# Mutating a minibinder against a Bdellovibrio acyl-CoA thioesterase

The starting design was a 66-residue minibinder that laid a helix and a strand against an acyl-CoA thioesterase from Bdellovibrio sp., possibly a single domain of that protein. All structures and binding effects described here were computed, and none was measured.

Target sequence: MSEVYKSKMTVLFHQADPAGIMFFAHVFTLAHNAYEGFIQACGFDWKDWFAEPKFLVPIRHSEADYLRPFRAGESYEIEARVTEISSTSFKIHYDFLNGPHKHAVVQMVHTCIDPKTFQKSNLPEEVKLGLKTFYHQSEKLP

Starting binder: MFFSYKLILDAMDKEAKKTEKKISKIDYTKARVEMDAVINPDGGVSFTQKATFESDGKTVVIELKT

Modelled complex:
């Protein structure tokens, strides 16, 4: 049974304009905040993943759809699902929710590269295994 | 490399803020943003962004390249 990674975020005062509306492009950094918790939920250590990595999995592509405004002081749930796993790459789909309302959708594609050569390389098998816990076919997303 | 991840996130944030300044006077209802990053052999990052906004029934497209 595939899992969904869930976290919460609250729009902070400094992230909003004078009308209290967050600029939607901040959703990329907010999705990345959720990503940092997500890799730990997959069983990986933050330091090994980001600070002292034996392999790099940088973002090579991201896209976001901003569907409803985010308001300062309000909280949103982020649901993360892995929708693609290949030999070298994986894609994570993030839904930003307030109750029944979807405020944004973010998708990020990560590609594994060798930190010595910066050339594309295969994902370690333990990485693919950890990601599969959260795997959902993209055509079956809610 | 910690710096490689930081560079991509910082680029995404920086370009999003530039887009915000360009559209600060445009009333829009929906937006879509696409970003692509490539880590070069020397560890540098090449970055592109395309932002699409719906405003007054029209689509406004902003493209950036580094």
């Amino acid at each position: 049974m595939s899992e969904v990674y869930k976290s919460k975020m609250t729009v902070l005062f400094h992230q909003a304009d004078p009308a209290g509306i967050m600029f939607f492009a901040h959703v990329f950094t907010l999705a990345h905040n959720a990503y940092e918790g997500f890799i730990q939920a997959c069983g990986f250590d933050w330091k090994d993943w980001f600070a002292e990595p034996k392999f790099l999995v940088p973002i090579r592509h991201s896209e976001a759809d901003y569907l409803r405004p985010f308001r300062a002081g309000e909280s949103y749930e982020i649901e993360a699902r892995v929708t693609e796993i290949s030999s070298t790459s994986f894609k994570i789909h993030y839904d930003f929710l307030n109750g029944p309302h979807k405020h944004a959708v973010v998708q990020m594609v990560h590609t594994c590269i060798d930190p010595k050569t910066f050339q594309k390389s295969n994902l370690p098998e333990e990485v693919k295994l950890g990601l599969k816990t959260f795997y959902h076919q993209s055509e079956k997303l809610p | 490399m910690f710096f490689s991840y930081k560079l991509i996130l910082d680029a995404m944030d920086k370009e999003a803020k530039k887009t915000e300044k360009k559209i600060s006077k445009i009333d829009y209802t929906k937006a879509r943003v696409e970003m692509d990053a490539v880590i070069n052999p020397d560890g540098g990052v090449s970055f592109t962004q395309k932002a699409t906004f719906e405003s007054d029934g029209k689509t406004v497209v902003i493209e950036l390249k580094t």

The binder's first strand ran along the target strand from R60 to Y66, pairing with it through backbone hydrogen bonds from A31, V33, M35 and A37. The binder's helix lay alongside, with Y5 against target F50, V57 and P58, M12 against F28, and E20 against F23 at the far end.

Each candidate was made from the baseline, meaning the best design up to that point, and compared with it.

## 1. A37I

A37I tightened the binder's predicted hold on the target. Alanine had offered only a backbone hydrogen bond to target R60. Isoleucine kept that bond and added side-chain contact with I59 and R60. A branched hydrophobic residue suits a strand, and it probably covered surface that the methyl group could not reach. This became the baseline.

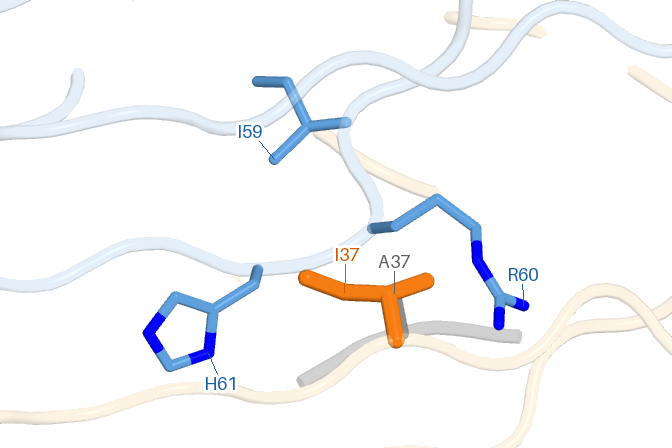
A37I beside target I59, R60 and H61, with the old side chain in gray, the new one in orange and target residues in blue. In every panel, a dashed line is a polar contact in that particular model; a bond that most other predictions lack is treated as absent in the text.

## 2. Y5F/Y28E

For Y5F/Y28E, the model indicated impaired binding. Binder Y5 had touched target F50, L56, V57 and P58 and hydrogen-bonded to the V57 backbone; phenylalanine, lacking the hydroxyl, retained only F50. Binder Y28 had grazed F24 and Y66, whereas glutamate found no stable partner. Either loss could have been responsible.

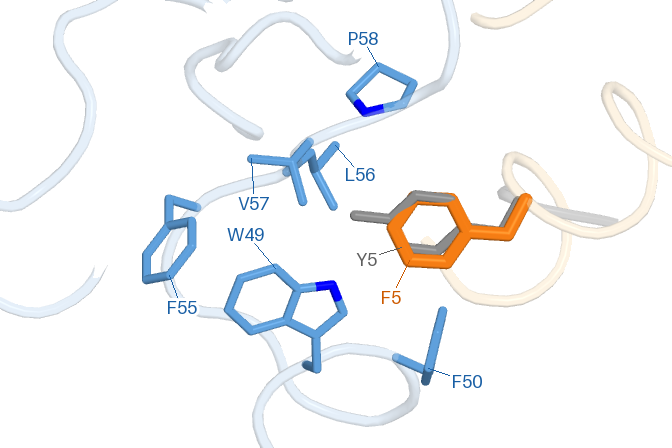
Y5F with target W49, F50 and the F55–P58 stretch.

## 3. R32H

The computed effect of R32H was to strengthen binding. Arginine had formed salt bridges with target E63 and D65. Histidine lay against both and hydrogen-bonded to D65, while binder L9 and D13 gained contact with target T29. A compact ring may have fitted better than a long, flexible cation, since exposed salt bridges often contribute little. The mutation joined A37I in the baseline.

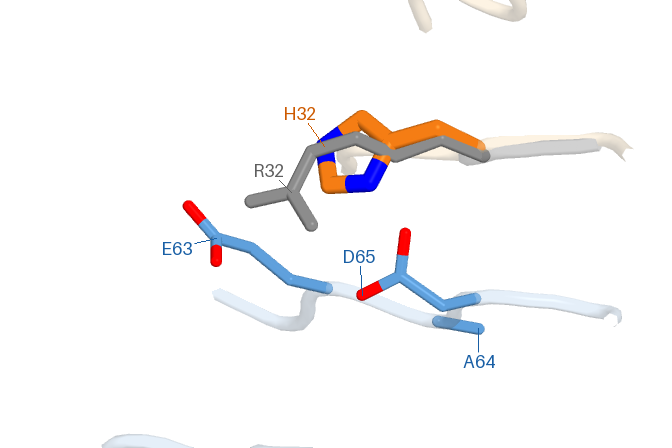
R32H with target E63, A64 and D65.

## 4. E20L

Variant E20L had far lower predicted affinity than the baseline. Glutamate had rested against target F23 and F24 and hydrogen-bonded to the backbone of F24 and A25. Leucine kept only the F23 contact, and further along the helix binder Y5 lost its bond to V57. Despite the aromatic surroundings, this site apparently needed a hydrogen-bond acceptor to secure the helix.

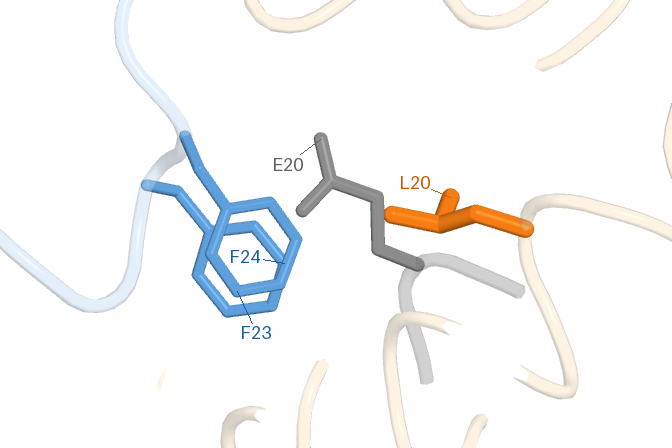
E20L with target F23 and F24, the old binder superposed on the new pose.

## 5. A31K

A31K left the modelled grip far looser. Lysine preserved alanine's contact and backbone bond with target Y66 and also reached F24, but binder Y5, M12 and D13 lost contacts with L56, I59 and T29, respectively. A long, charged side chain beside these aromatics may have disturbed how the helix sat.

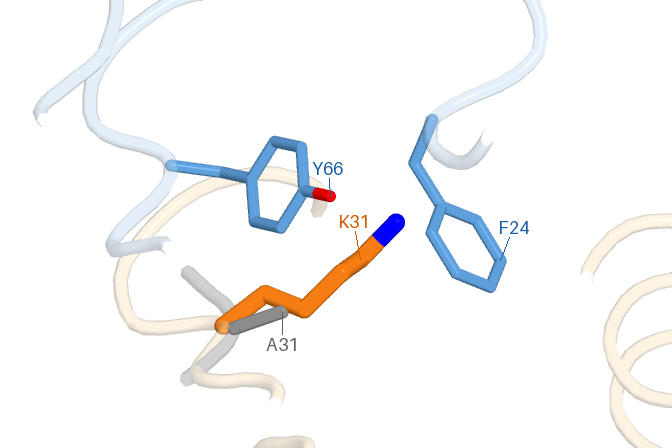
A31K with target F24 and Y66.

## 6. V33F

The prediction for V33F was severely impaired binding. Valine had touched target F28 and Y66 while its backbone paired with A64. With phenylalanine, the binder could not be placed reliably, so there were no new contacts to interpret. The ring may have been a poor shape for valine's niche.

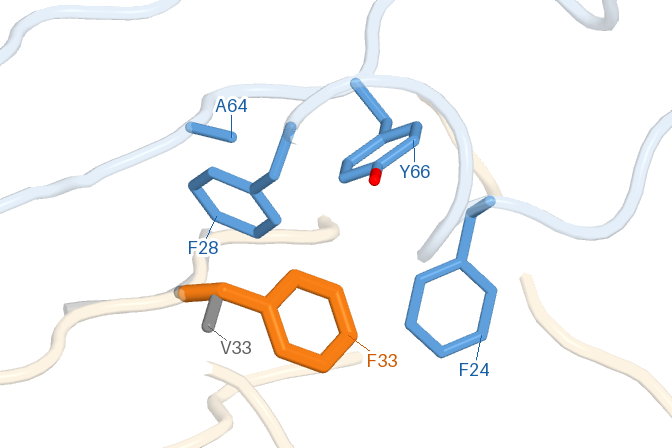
V33F with target F24, F28, A64 and Y66.

## 7. E20W/V33W

Together, E20W/V33W weakened computed binding. Binder W20 stayed against target F23 and F24 but lost glutamate's hydrogen bonds. W33 kept the backbone bond to A64 and the F28 contact, trading Y66 for F24 and A25, while neighbouring M35 came away from F28. A large ring could thus be accommodated at position 33, though the pair brought no benefit.

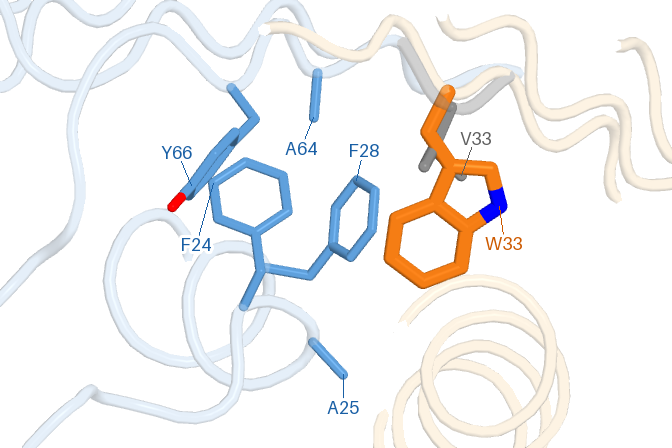
V33W with target F24, A25, F28, A64 and Y66.

## 8. K17V/H32E

Predicted affinity fell sharply for K17V/H32E. Binder K17 had touched target A25, and binder H32 had lain over E63 and D65, but the candidate gave no trustworthy arrangement of the complex. Repulsion between the new glutamate and those acidic residues was a plausible cause, although K17V may have contributed.

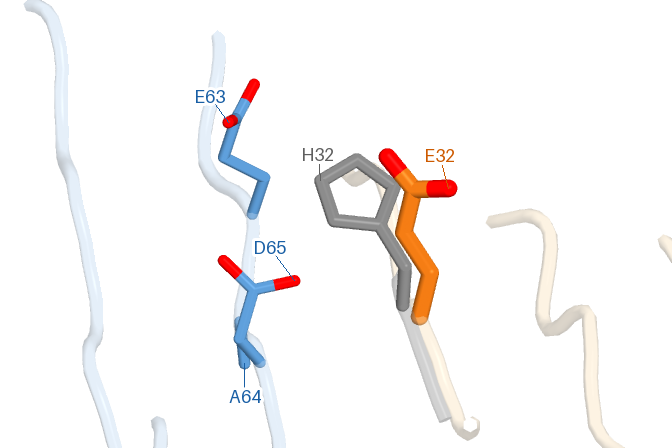
H32E with target E63, A64 and D65.

## 9. P41L

P41L loosened the predicted hold. The binder's loop proline had only brushed target F118, and leucine made similarly marginal contact with T117, F118 and Q119. Meanwhile binder L9, M12 and A16 lost contacts along the helix. The local contacts did not explain this, though proline's rigidity may have helped shape the loop.

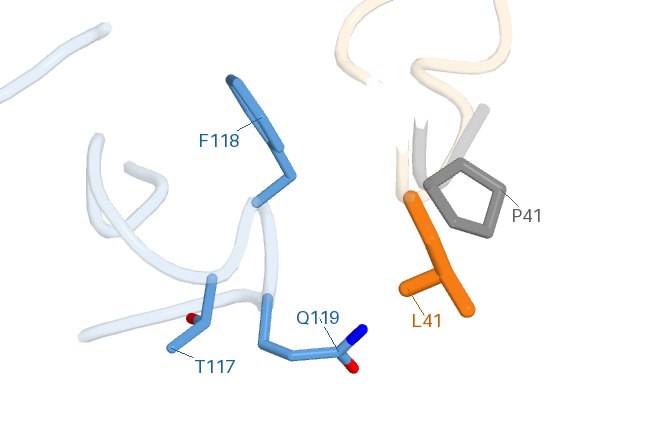
P41L with target T117, F118 and Q119.

## 10. A16G

The model reported poorer binding for A16G. Alanine's methyl group had sat against target A25 and F28, whereas glycine scarcely reached F24 and A25. Binder L9 and D13 also lost target T29. Glycine probably removed a small, well-fitted contact while making the helix less stable.

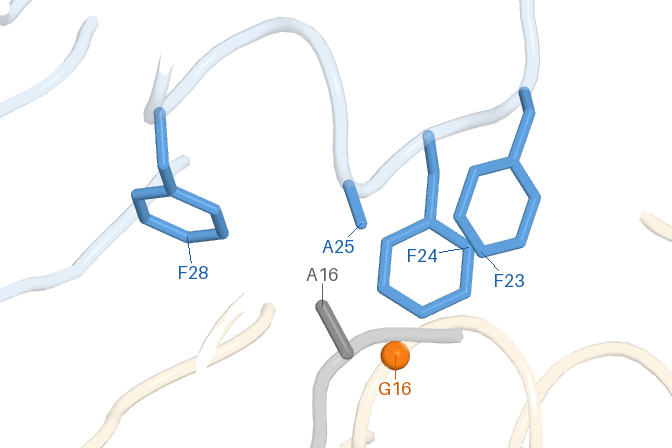
A16G with target F23, F24, A25 and F28.

## 11. I37A

Reverting with I37A greatly weakened predicted binding. The backbone bond to target R60 survived, but the side-chain contacts with I59 and R60 disappeared. Small gains elsewhere, including binder D36 against H61, did not compensate. This mirrored the first candidate and supported the value of hydrophobic bulk here.

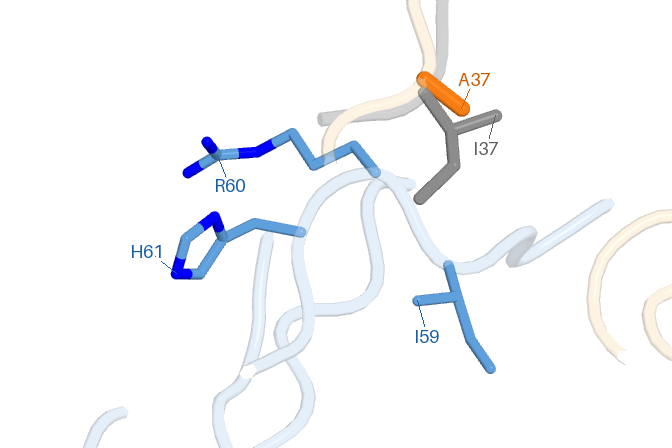
I37A with target I59, R60 and H61.

## 12. Y28H/H32R

The Y28H/H32R variant showed a large drop in computed affinity. Histidine at binder position 28 lost tyrosine's light touch on target F24, and binder A31 lost its side-chain contact with Y66. R32 restored the salt bridges to E63 and D65. The result agreed with the earlier preference for histidine at position 32, but the blame could not be apportioned.

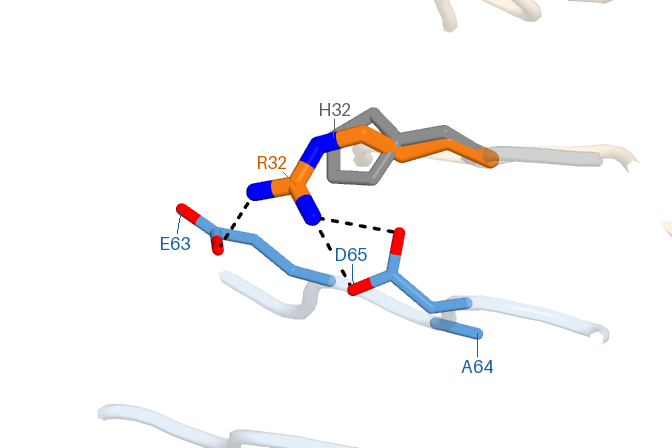
H32R with target E63, A64 and D65.

## 13. A16Q

With A16Q, the modelled hold was looser than the baseline's. Glutamine touched target F24 and A25 rather than A25 and F28, and binder D13 lost target T29. Taken with the glycine result, this suggested a space best matched by a methyl group.

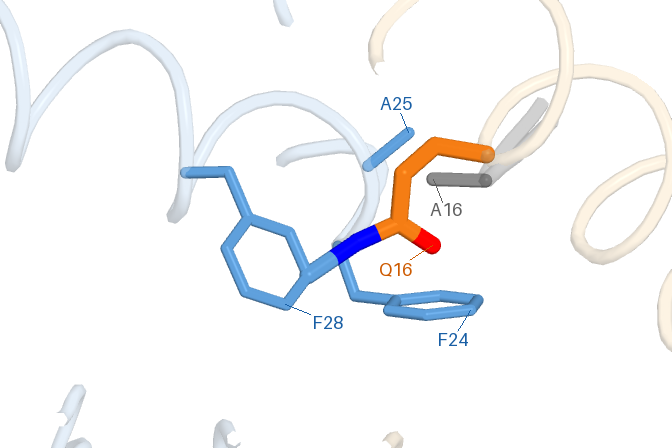
A16Q with target F24, A25 and F28.

## 14. F3L/P41R

Calculations for F3L/P41R pointed to impaired binding. Binder F3 had rested against target L56, P58 and F118, while the smaller leucine made no persistent contact. R41, like proline, only skimmed F118. Losing the ring's reach was the more visible change, but replacing P41 alone had already been unfavorable.

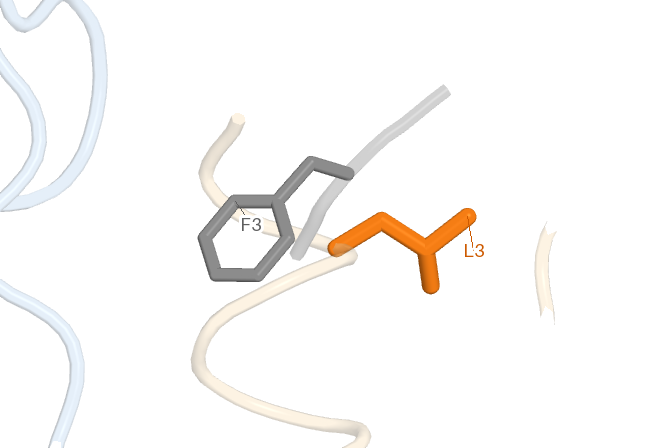
F3L with the old binder superposed on the new pose and no target residue near enough to draw.

## 15. D13F/I39V

D13F/I39V was predicted to strengthen binding. Binder D13 had touched only target T29, whereas phenylalanine spread across A25, H26 and T29. V39 retained isoleucine's contacts with P58, I113 and F118, and binder T29 gained target L67. Covering more of the target helix with an aromatic ring was the likelier benefit, though neither mutation was tested alone. Both were carried into the baseline.

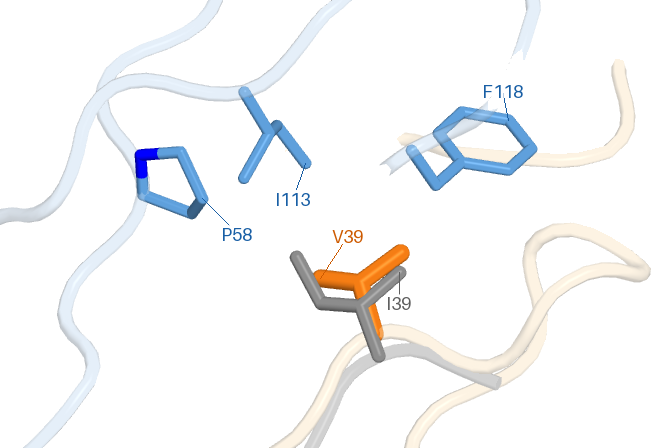
I39V with target P58, I113 and F118.

## 16. L9M/E34V

Variant L9M/E34V roughly matched the baseline in predicted affinity. Methionine kept leucine's contacts with target T29 and H32 and added F28. Valine stayed against E63 while removing the like charge beside it. Both looked chemically reasonable, but binder I26 lost target F24, and no net gain emerged. The baseline was retained.

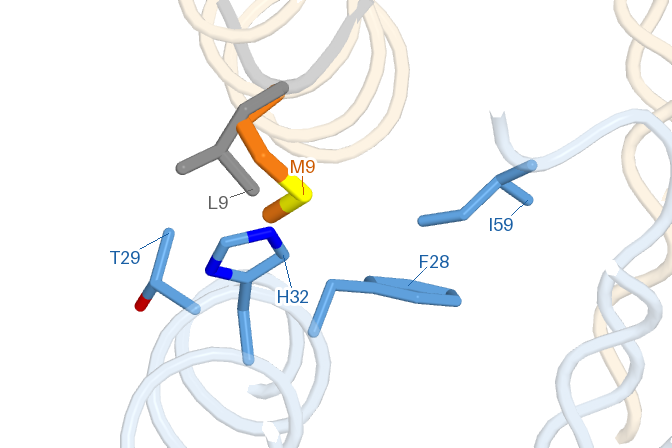
L9M with target F28, T29, H32 and I59.

## 17. A16Y/I37P

A16Y/I37P left the computed hold much looser. Binder P37 still touched target I59 and R60, but proline has no amide hydrogen, and the backbone bond to R60 was gone. Y16 met F23 and F24 instead of A25 and F28. The whole binder shifted, pulling its Y5 off F50 and L56. Broken strand pairing and crowding under the helix could both have contributed.

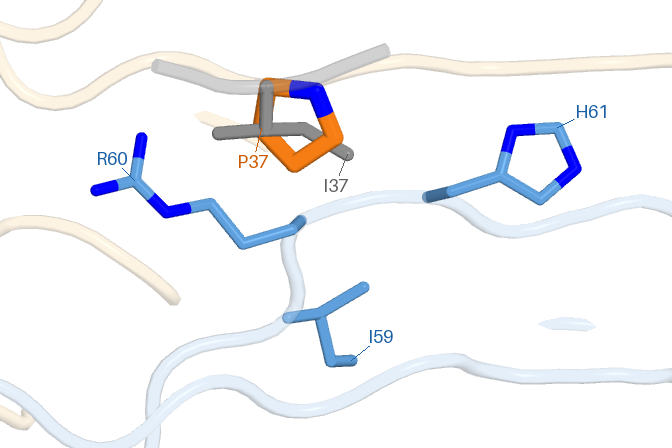
I37P with target I59, R60 and H61.

## 18. Y28F/V33A

The model gave greatly impaired binding for Y28F/V33A. In this baseline, binder Y28 lay against target I21, F24 and P69; phenylalanine held none of them steadily. A33 kept the backbone bond to A64 but lost valine's contacts with F24 and F28. Binder I26 and F53 also left F24, so the pair seemed to undo the hydrophobic cluster around that ring.

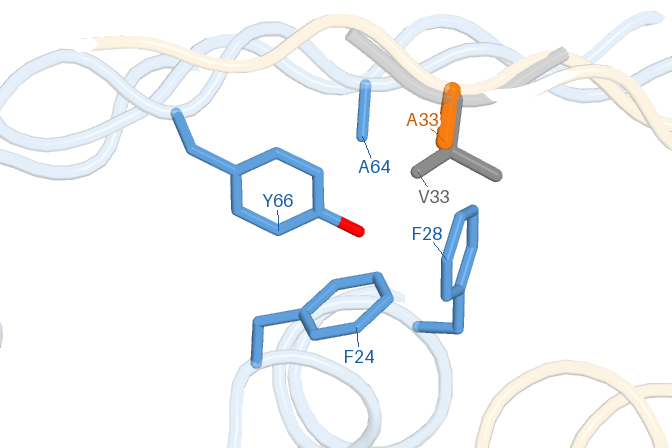
V33A with target F24, F28, A64 and Y66.

## 19. Y5V/E20W

The predicted effect of Y5V/E20W was a marked weakening of binding. Binder V5 touched only target H32, giving up tyrosine's F50 and L56–P58 contacts and its bond to V57. W20 touched only F24 and made none of glutamate's hydrogen bonds. Both ends of the helix had lost their polar anchors, which probably explained the size of the drop.

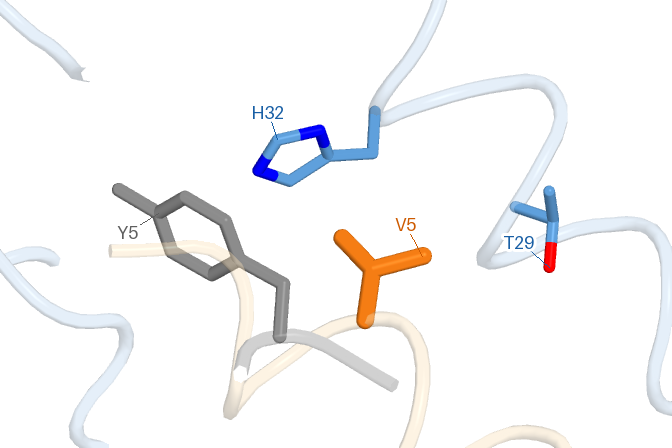
Y5V with target T29 and H32, the old binder superposed on the new pose.

## What the target wants from a binder

The best design was candidate 15, carrying D13F/R32H/A37I/I39V. Its predicted binding was far better than that of the starting design, and its interface was modelled with confidence.

Final binder: MFFSYKLILDAMFKEAKKTEKKISKIDYTKAHVEMDIVVNPDGGVSFTQKATFESDGKTVVIELKT

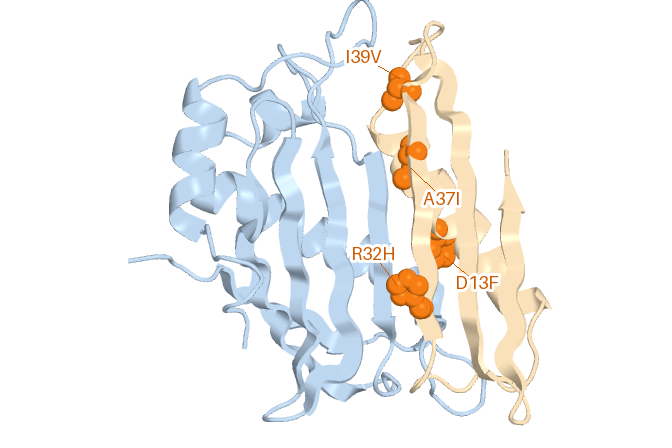
The final complex, with the target in pale blue, the binder in pale orange and the mutated side chains as orange spheres.

The predictions favored a binder strand paired with target R60–Y66 and carrying well-fitted side chains: alanine at 31, valine at 33 against target F24 and F28, and isoleucine at 37 over I59 and R60. At binder position 32, histidine suited target E63 and D65 better than arginine did, despite arginine's salt bridges.

On the binder's helix, they favored hydrogen bonds to the target backbone at both ends, from Y5 to V57 and from E20 to F24 and A25. Between these, position 16 preferred alanine, and phenylalanine at 13 covered target A25, H26 and T29, with its gain seen only alongside I39V. In the binder's loops, P41 was worth keeping, as probably were F3 and Y28, which were changed only in pairs.

The predictions argued against replacing the helix's polar anchors with purely hydrophobic groups, putting lysine at 31, or resizing positions 16 and 33. On evidence from paired mutations, they also disfavored an acid at 32 and proline within the pairing strand. Added hydrophobic surface appeared most useful where it covered more of the target while leaving the backbone hydrogen bonds and neighbouring contacts intact.